# A minibinder against the small subunit of nitrite reductase

The target was the small subunit of NADH-dependent nitrite reductase, an enzyme that reduces nitrite to ammonium. The site combined an exposed stretch of strand with a neighbouring surface of loops bearing both hydrophobic and positively charged side chains.

Target sequence: MKARTRWDVVCTVEDLVPDSGIAVWTKDGPVAVFYLPHRLPALFAVSHTDPFSGSNVLARGITGDVGGEPVVASPLYKQHFSLRSGVCLEDDGVQVRTYPVLLDGDRILLELPVSADQMDTQAA

Starting binder, 66 residues: VRPERISPEIVRVLQDAMREAMETTDDPGEIRAIFARRAAEKGLNPDAFLRWVFLGEEIPEEDFFN

The two are predicted to dock like this:
Amino acid sequence: MKARTRWDVVCTVEDLVPDSGIAVWTKDGPVAVFYLPHRLPALFAVSHTDPFSGSNVLARGITGDVGGEPVVASPLYKQHFSLRSGVCLEDDGVQVRTYPVLLDGDRILLELPVSADQMDTQAA
Amino acid sequence: VRPERISPEIVRVLQDAMREAMETTDDPGEIRAIFARRAAEKGLNPDAFLRWVFLGEEIPEEDFFN
């Protein structure tokens, strides 16, 4: 069965910090939402969980650019993750989950999976 | 679903500390010392700041300043 998703409002532009990430606590776990206002697209979202340690710290990372690729360096071991693909630049066998993200007015939306119970609610 | 709420000042301390650490050392103890020092310099509780950055704890904003 194909997993279903929906767009959920998770924060507003007032919550964003330029050139940085913020943590958002979702039904799918903690997500780091990054706002890079000089880029197109300017918003990226990845799992907040560092896959090497299991700690929820990626929004604490420093953003950068490697060969045109937007990245975040984790504060724990300084490994770089692509904000587009989630792939670790130092170890391409490691990847963090990415989430589609968009801006609608002043609202920030993530595309998050829905549970079977929530699907029944929508049918009503 | 809820976002953290964090002032840009605290985020700036984080970014400055991370940049200094990236330029200075790979040693975890030295990295934490840089973060603790920069937090203290800006009036943040260093222990709360370190837990927020490295342990991923949710820290109420008022606790950064106690």

The binder's amino-terminal arm lay along the target strand, making backbone hydrogen bonds with target Ala23 and Trp25, while its helices covered target Arg60, Ile62, Pro75 and Lys78. Every structure and outcome here was computed, and no affinity was measured. In each round a script made one or more swaps in the parent sequence, the best design up to that point.

## The helices and the target's loops

Round 1 changed arginine 19 to alanine, methionine 22 to arginine and glycine 56 to serine. Binder Arg19 had rested on target Ile62 and Met22 on target Lys78, while Gly56 had grazed target Asn56 and Val57. Predicted affinity fell, and the variant could not be placed reliably. An arginine beside target Lys78 may have brought like charges together, but no swap could be singled out.

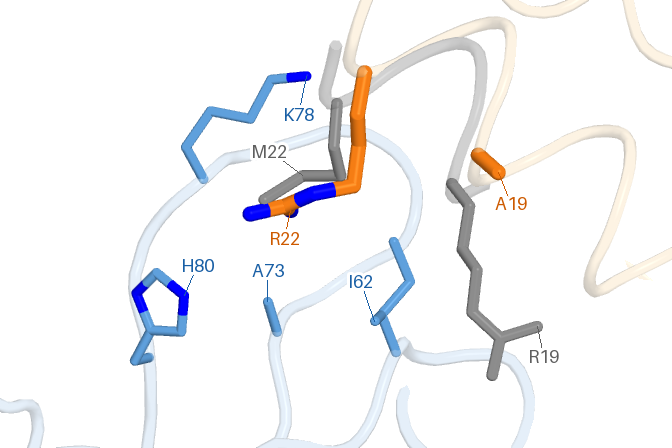
Methionine 22 to arginine and arginine 19 to alanine near target Ile62 and Lys78, with old side chains gray, new ones orange and target residues blue. Throughout, dashed lines are the polar contacts of just the one model drawn; a bond that most other predictions lack is treated as absent in the text.

Round 2 turned tryptophan 52 to glutamate. This third-helix residue had lain against target Arg60 and hydrogen-bonded to it through the backbone. Computed binding went down steeply, leaving no dependable pose. Although glutamate can pair with arginine, it probably could not replace a broad ring that covered the arginine and may also have supported the binder's fold.

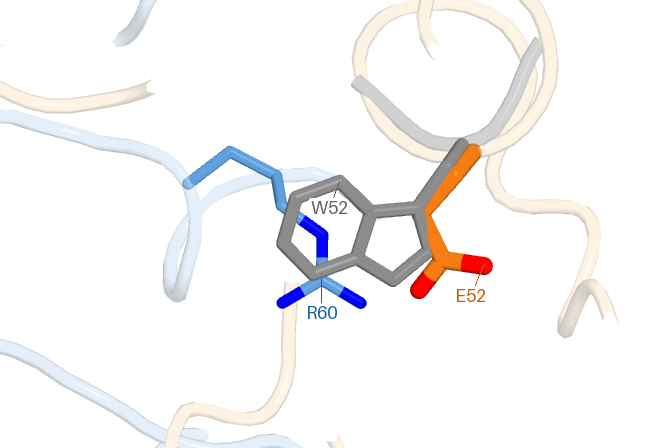
Tryptophan 52 to glutamate beside target Arg60, with the variant overlaid on the parent's pose.

In round 3 the swap was glycine 56 to alanine, at the loop position that skimmed target Asn56 and Val57. The variant ranked lower. The new methyl group met target Asn56, but binder Phe54 lost its contact with target Pro75. Glycine permits backbone angles that other residues resist, so a side chain here may have disturbed the end of the third helix.

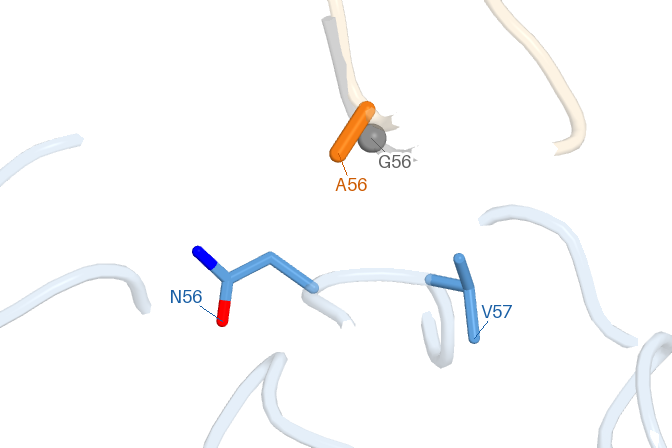
Glycine 56 to alanine near target Asn56 and Val57.

Round 4 took leucine 55 to glutamine, where the leucine had only brushed target Val57. The swap was predicted to be tolerated, with no real gain, and was not kept. Glutamine stayed at the margin, near target Ser55 and Val57, and binder Arg19 left target Ile62. Neither side chain at position 55 appeared to contribute much.

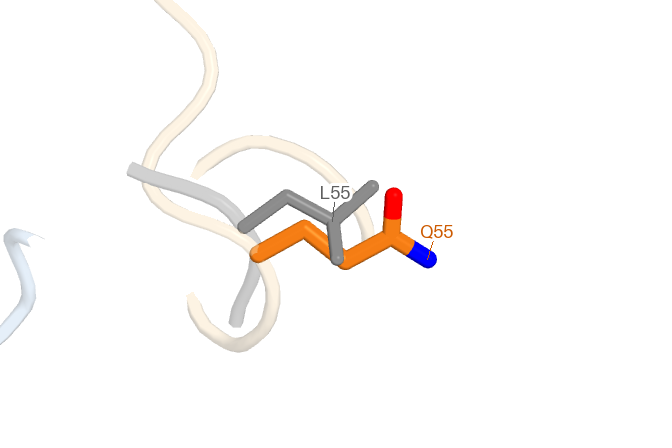
Leucine 55 to glutamine, with no target residue near enough to be drawn.

## Around target Arg60

Round 5 combined glutamate 4 to phenylalanine, methionine 18 to aspartate and tryptophan 52 to threonine. Binder Glu4 had touched target Ile22, hydrogen-bonded to target Ala23 and formed a salt bridge with target Arg60. Met18 had contacted target Ile62 and Pro75, and Trp52 had covered Arg60. The set was predicted to be severely damaging, and no trustworthy complex emerged. Removing two partners of Arg60 was a plausible cause, though the effects could not be separated.

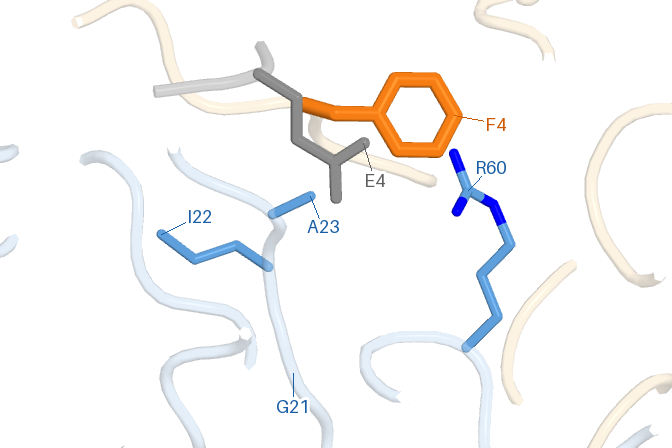
Glutamate 4 to phenylalanine among target Ile22, Ala23 and Arg60.

Round 6 changed leucine 14 to tyrosine, at a first-helix position that also leaned on target Arg60. Predicted affinity fell sharply, and the binder's placement became uncertain. Leucine probably fitted a confined space beside the arginine that could not accept a larger, rigid ring with a polar tip.

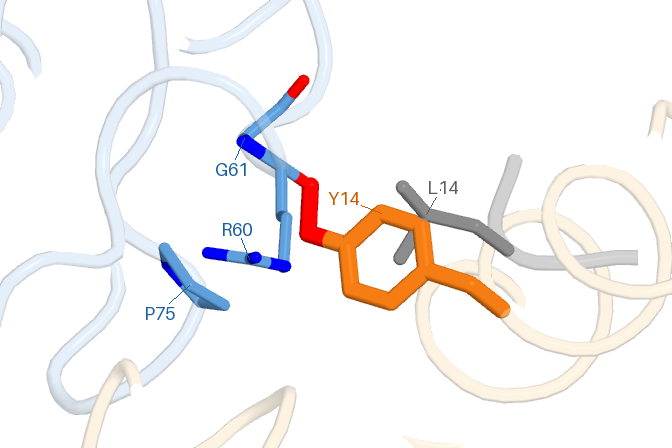
Leucine 14 to tyrosine near target Arg60, Gly61 and Pro75.

## From target Lys78 across to the strand

In round 7, isoleucine 31 to threonine altered a second-helix residue that had made only glancing contact with target Lys78. Computed binding went up, and the variant became the parent sequence. Thr31 hydrogen-bonded to Lys78, and binder Pro28 and Arg32 settled against target Leu76. Binder Asp26 gave up its salt bridge to Lys78, and Pro3 its contact with target Asp15. Threonine kept isoleucine's branched shape while offering the lysine an oxygen, which probably helped seat the helix.

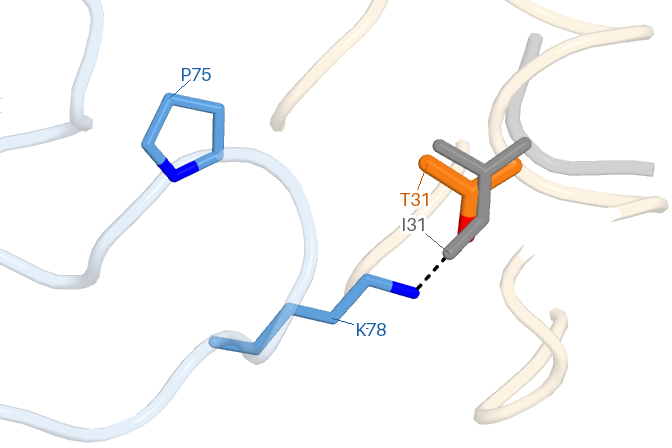
Isoleucine 31 to threonine beside target Pro75 and Lys78.

Round 8 brought glutamate 4 to leucine, arginine 32 to valine and leucine 55 to glutamine. Binder Glu4 had linked the target's strand to its Arg60, Arg32 had lain on target Leu76, and Leu55 had been peripheral. This combination ranked lower. Leu4 found no lasting partner, Val32 scarcely reached Leu76, and Gln55 remained marginal. Binder Arg2 left target Trp25 and formed a salt bridge with target Asp15, one of several signs that the arm had shifted. Losing Glu4 was the likeliest explanation, although that swap was never tested alone.

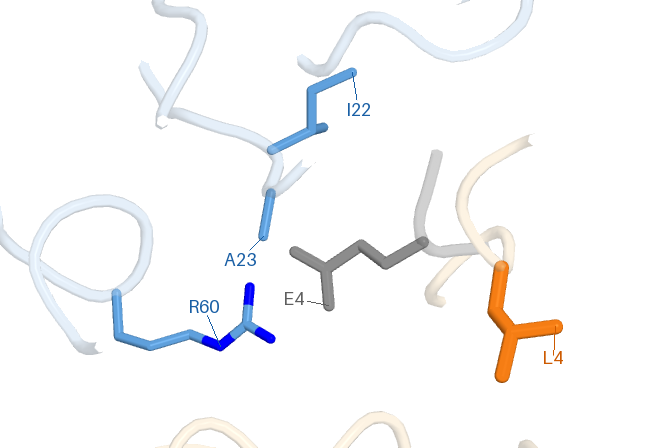
Glutamate 4 to leucine near target Ile22, Ala23 and Arg60.

Round 9 changed valine 1 to leucine, leucine 14 to lysine and arginine 19 to lysine. The old residues had touched target Val10, Arg60 and, faintly, Ile62, respectively. Computed binding dropped a long way. Yet Leu1 reached target Asp8, Val10 and Thr26, and Lys14 hydrogen-bonded to target Ser20 while still contacting Arg60; Lys19 had no stable partner. A positive charge pressed against Arg60 may have outweighed the added contacts, but this was not isolated.

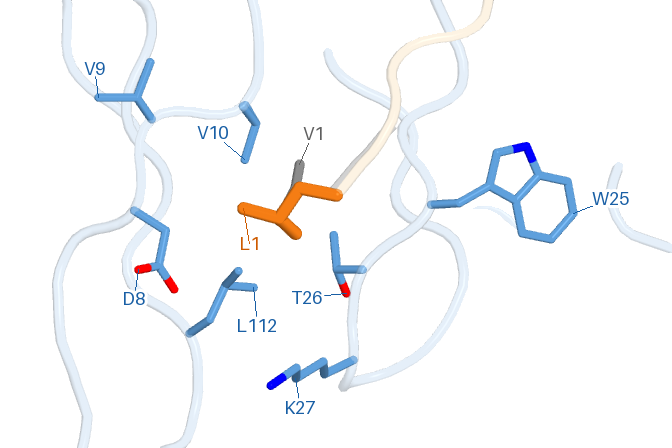
Valine 1 to leucine near target Asp8, Val10 and Thr26.

The swap in round 10 was alanine 21 to serine, at a first-helix position in light contact with target Lys78. It was predicted to be advantageous and joined Thr31 in the parent sequence. Ser21 hydrogen-bonded to Lys78 through its backbone, binder Met22 reached target Ala73, and Pro3 regained target Asp15. A small polar residue probably suited the lysine's surroundings, although a backbone bond did not by itself explain the preference for serine.

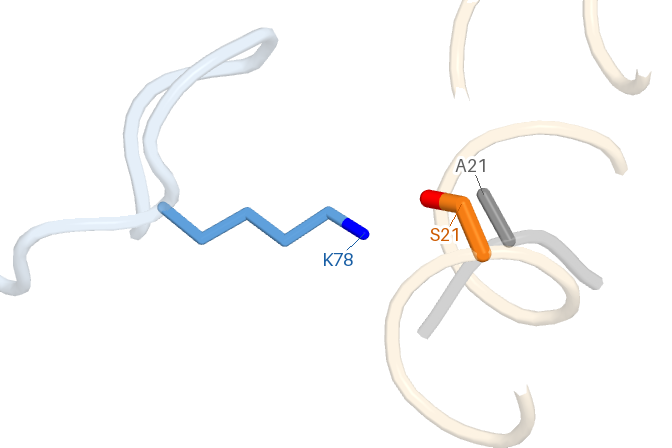
Alanine 21 to serine beside target Lys78.

Round 11 grouped leucine 14 to alanine, arginine 19 to glycine and valine 53 to isoleucine. These residues had rested on target Arg60, Ile62 and Pro75, in that order. The variant ranked far lower and yielded no convincing pose. Alanine may have left a gap beside Arg60, glycine may have loosened the first helix, and isoleucine may have crowded Pro75. Their shares were unknown.

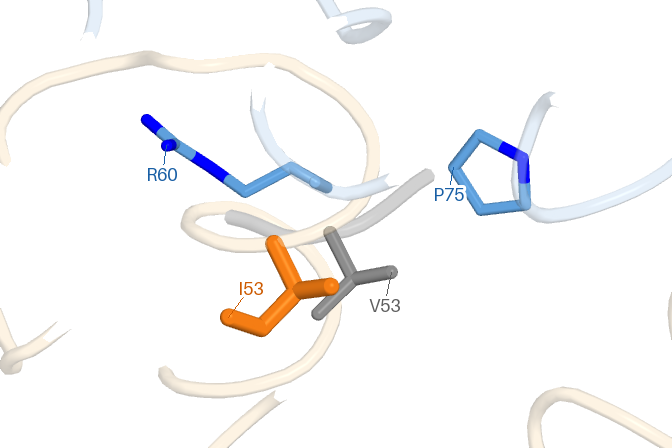
Valine 53 to isoleucine near target Arg60 and Pro75, with the variant superimposed on the parent's pose.

## The amino-terminal arm and the helices behind it

Round 12 made three swaps: valine 1 to asparagine, methionine 18 to asparagine and arginine 32 to methionine. Binder Val1 had touched target Val10 and Thr26, Met18 target Ile62, Ala73 and Pro75, and Arg32 target Leu76. Predicted affinity held level, so the parent sequence stayed. Asn1 kept both contacts and added a hydrogen bond to the backbone of target Val9. Asn18 bonded to the backbone of target Arg60 and retained Ile62, which binder Arg19 left, while Met32 hardly met Leu76. The new bonds may have been offset by lost packing.

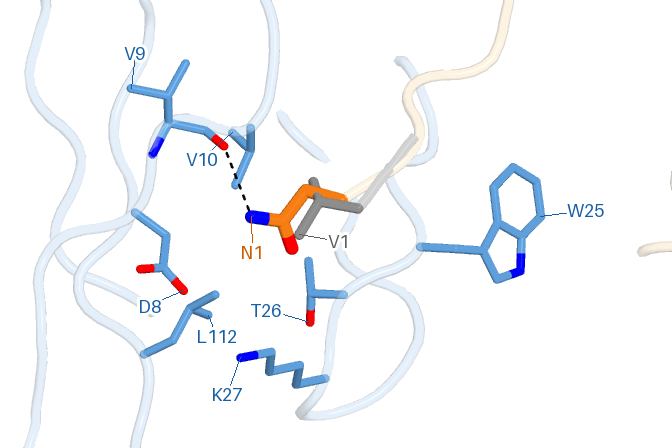
Valine 1 to asparagine near target Val9, Val10 and Thr26.

Round 13 tried proline 3 to valine, where the proline had sat against target Cys11 and Asp15. The ranking was essentially unchanged, and the swap was dropped. Valine made the same contacts, though binder Glu4 slipped off target Ile22. Either compact nonpolar side chain seemed adequate here.

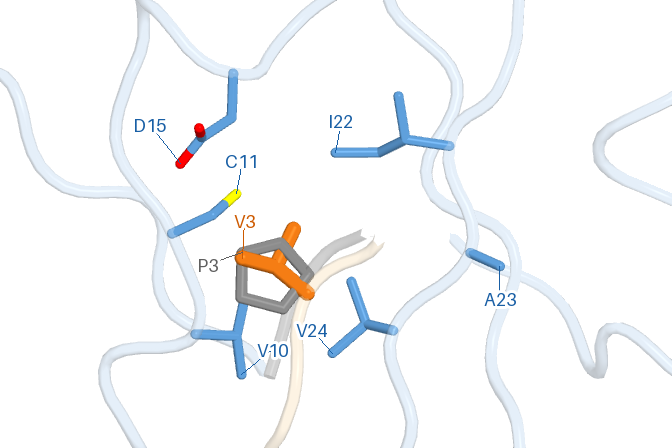
Proline 3 to valine beside target Cys11 and Asp15.

Round 14 tested arginine 32 to methionine alone, at the second-helix contact with target Leu76. This was predicted to be tolerated without benefit, and arginine was retained. Methionine made only slight contact with Leu76, suggesting that neither this packing nor the arginine's charge mattered greatly.

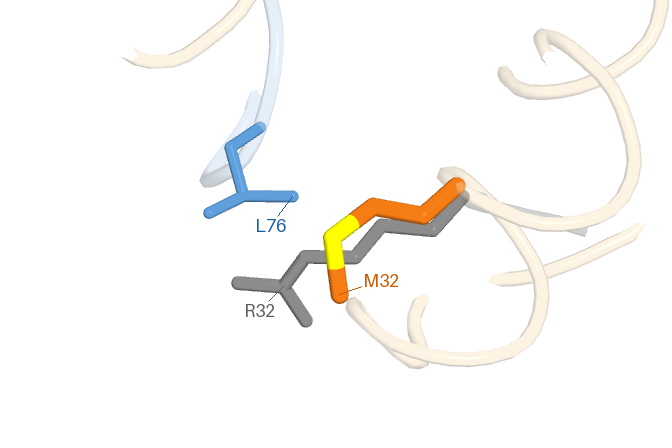
Arginine 32 to methionine beside target Leu76.

Round 15 joined valine 1 to asparagine and methionine 18 to asparagine with serine 7 to proline. Binder Val1 and Met18 had the contacts seen before round 12, and Ser7 had no steady target partner. Predicted affinity rose, and all three swaps entered the parent sequence. The asparagines again bonded to the backbones of target Val9 and Arg60. Binder Gln15 moved its hydrogen bond from the backbone of target Asp19 to that of Pro18, while binder Arg19 and Met22 lost target Ile62 and Ala73, respectively. Pro7 stayed off the target. It may have stiffened the junction between arm and first helix, but it was never tested alone, and this set also differed from round 12 at position 32.

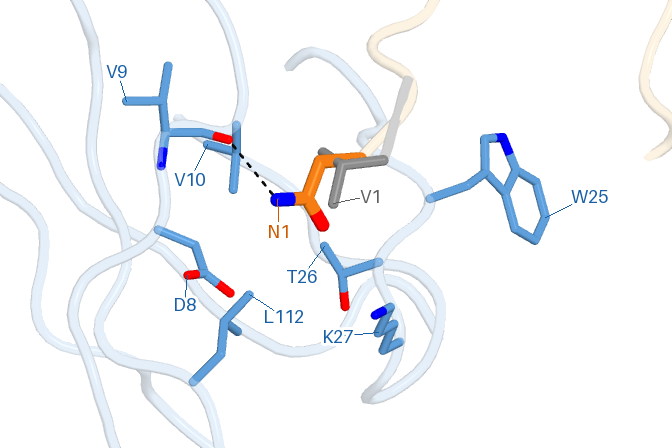
Valine 1 to asparagine among target Asp8, Val9, Val10 and Thr26.

Round 16 returned asparagine 1 to valine. The asparagine had bonded to the backbone of target Val9 and touched target Val10 and Thr26. Computed binding went down, and Asn1 stayed. Valine kept only the Val10 contact. This isolated a contribution from Asn1 in this background, probably because its amide could engage an exposed backbone group as valine could not.

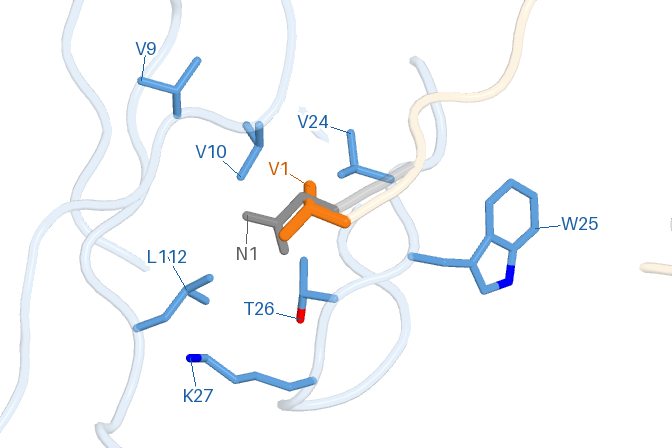
Asparagine 1 to valine near target Val9, Val10 and Thr26.

## The assembled interface

The best design came from round 15 and carried Asn1, Pro7, Asn18, Ser21 and Thr31. It ranked far higher than the starting binder, and its interface was predicted with confidence.

Best sequence: NRPERIPPEIVRVLQDANRESMETTDDPGETRAIFARRAAEKGLNPDAFLRWVFLGEEIPEEDFFN

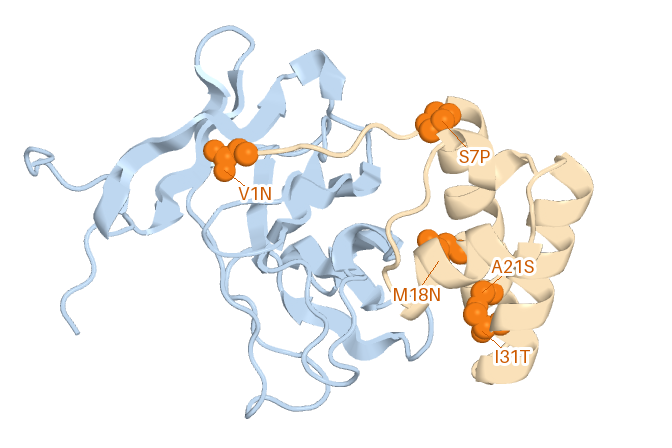
The whole final complex, with the target pale blue, the binder pale orange and side chains that differ from the start as orange spheres.

Along the target strand, the predictions favored an arm held by backbone hydrogen bonds from binder positions 2 and 4, with asparagine at 1 and a compact nonpolar residue at 3. At target Lys78 they favored small hydroxyl-bearing residues, binder Ser21 and Thr31, both of which hydrogen-bonded to it in the best design. Around target Arg60 they favored keeping binder Leu14 and Trp52 for packing and, less directly, Glu4 for charge pairing. Binder Val53 and Phe54 supplied hydrophobic cover for target Pro75. Asn18 and Pro7 were supported only in combination, and positions 32 and 55 allowed some latitude.

The predictions argued against tyrosine at binder position 14, glutamate at 52 and replacing Gly56 with even a small side chain. More tentatively, they discouraged new positive charges beside target Arg60 or Lys78.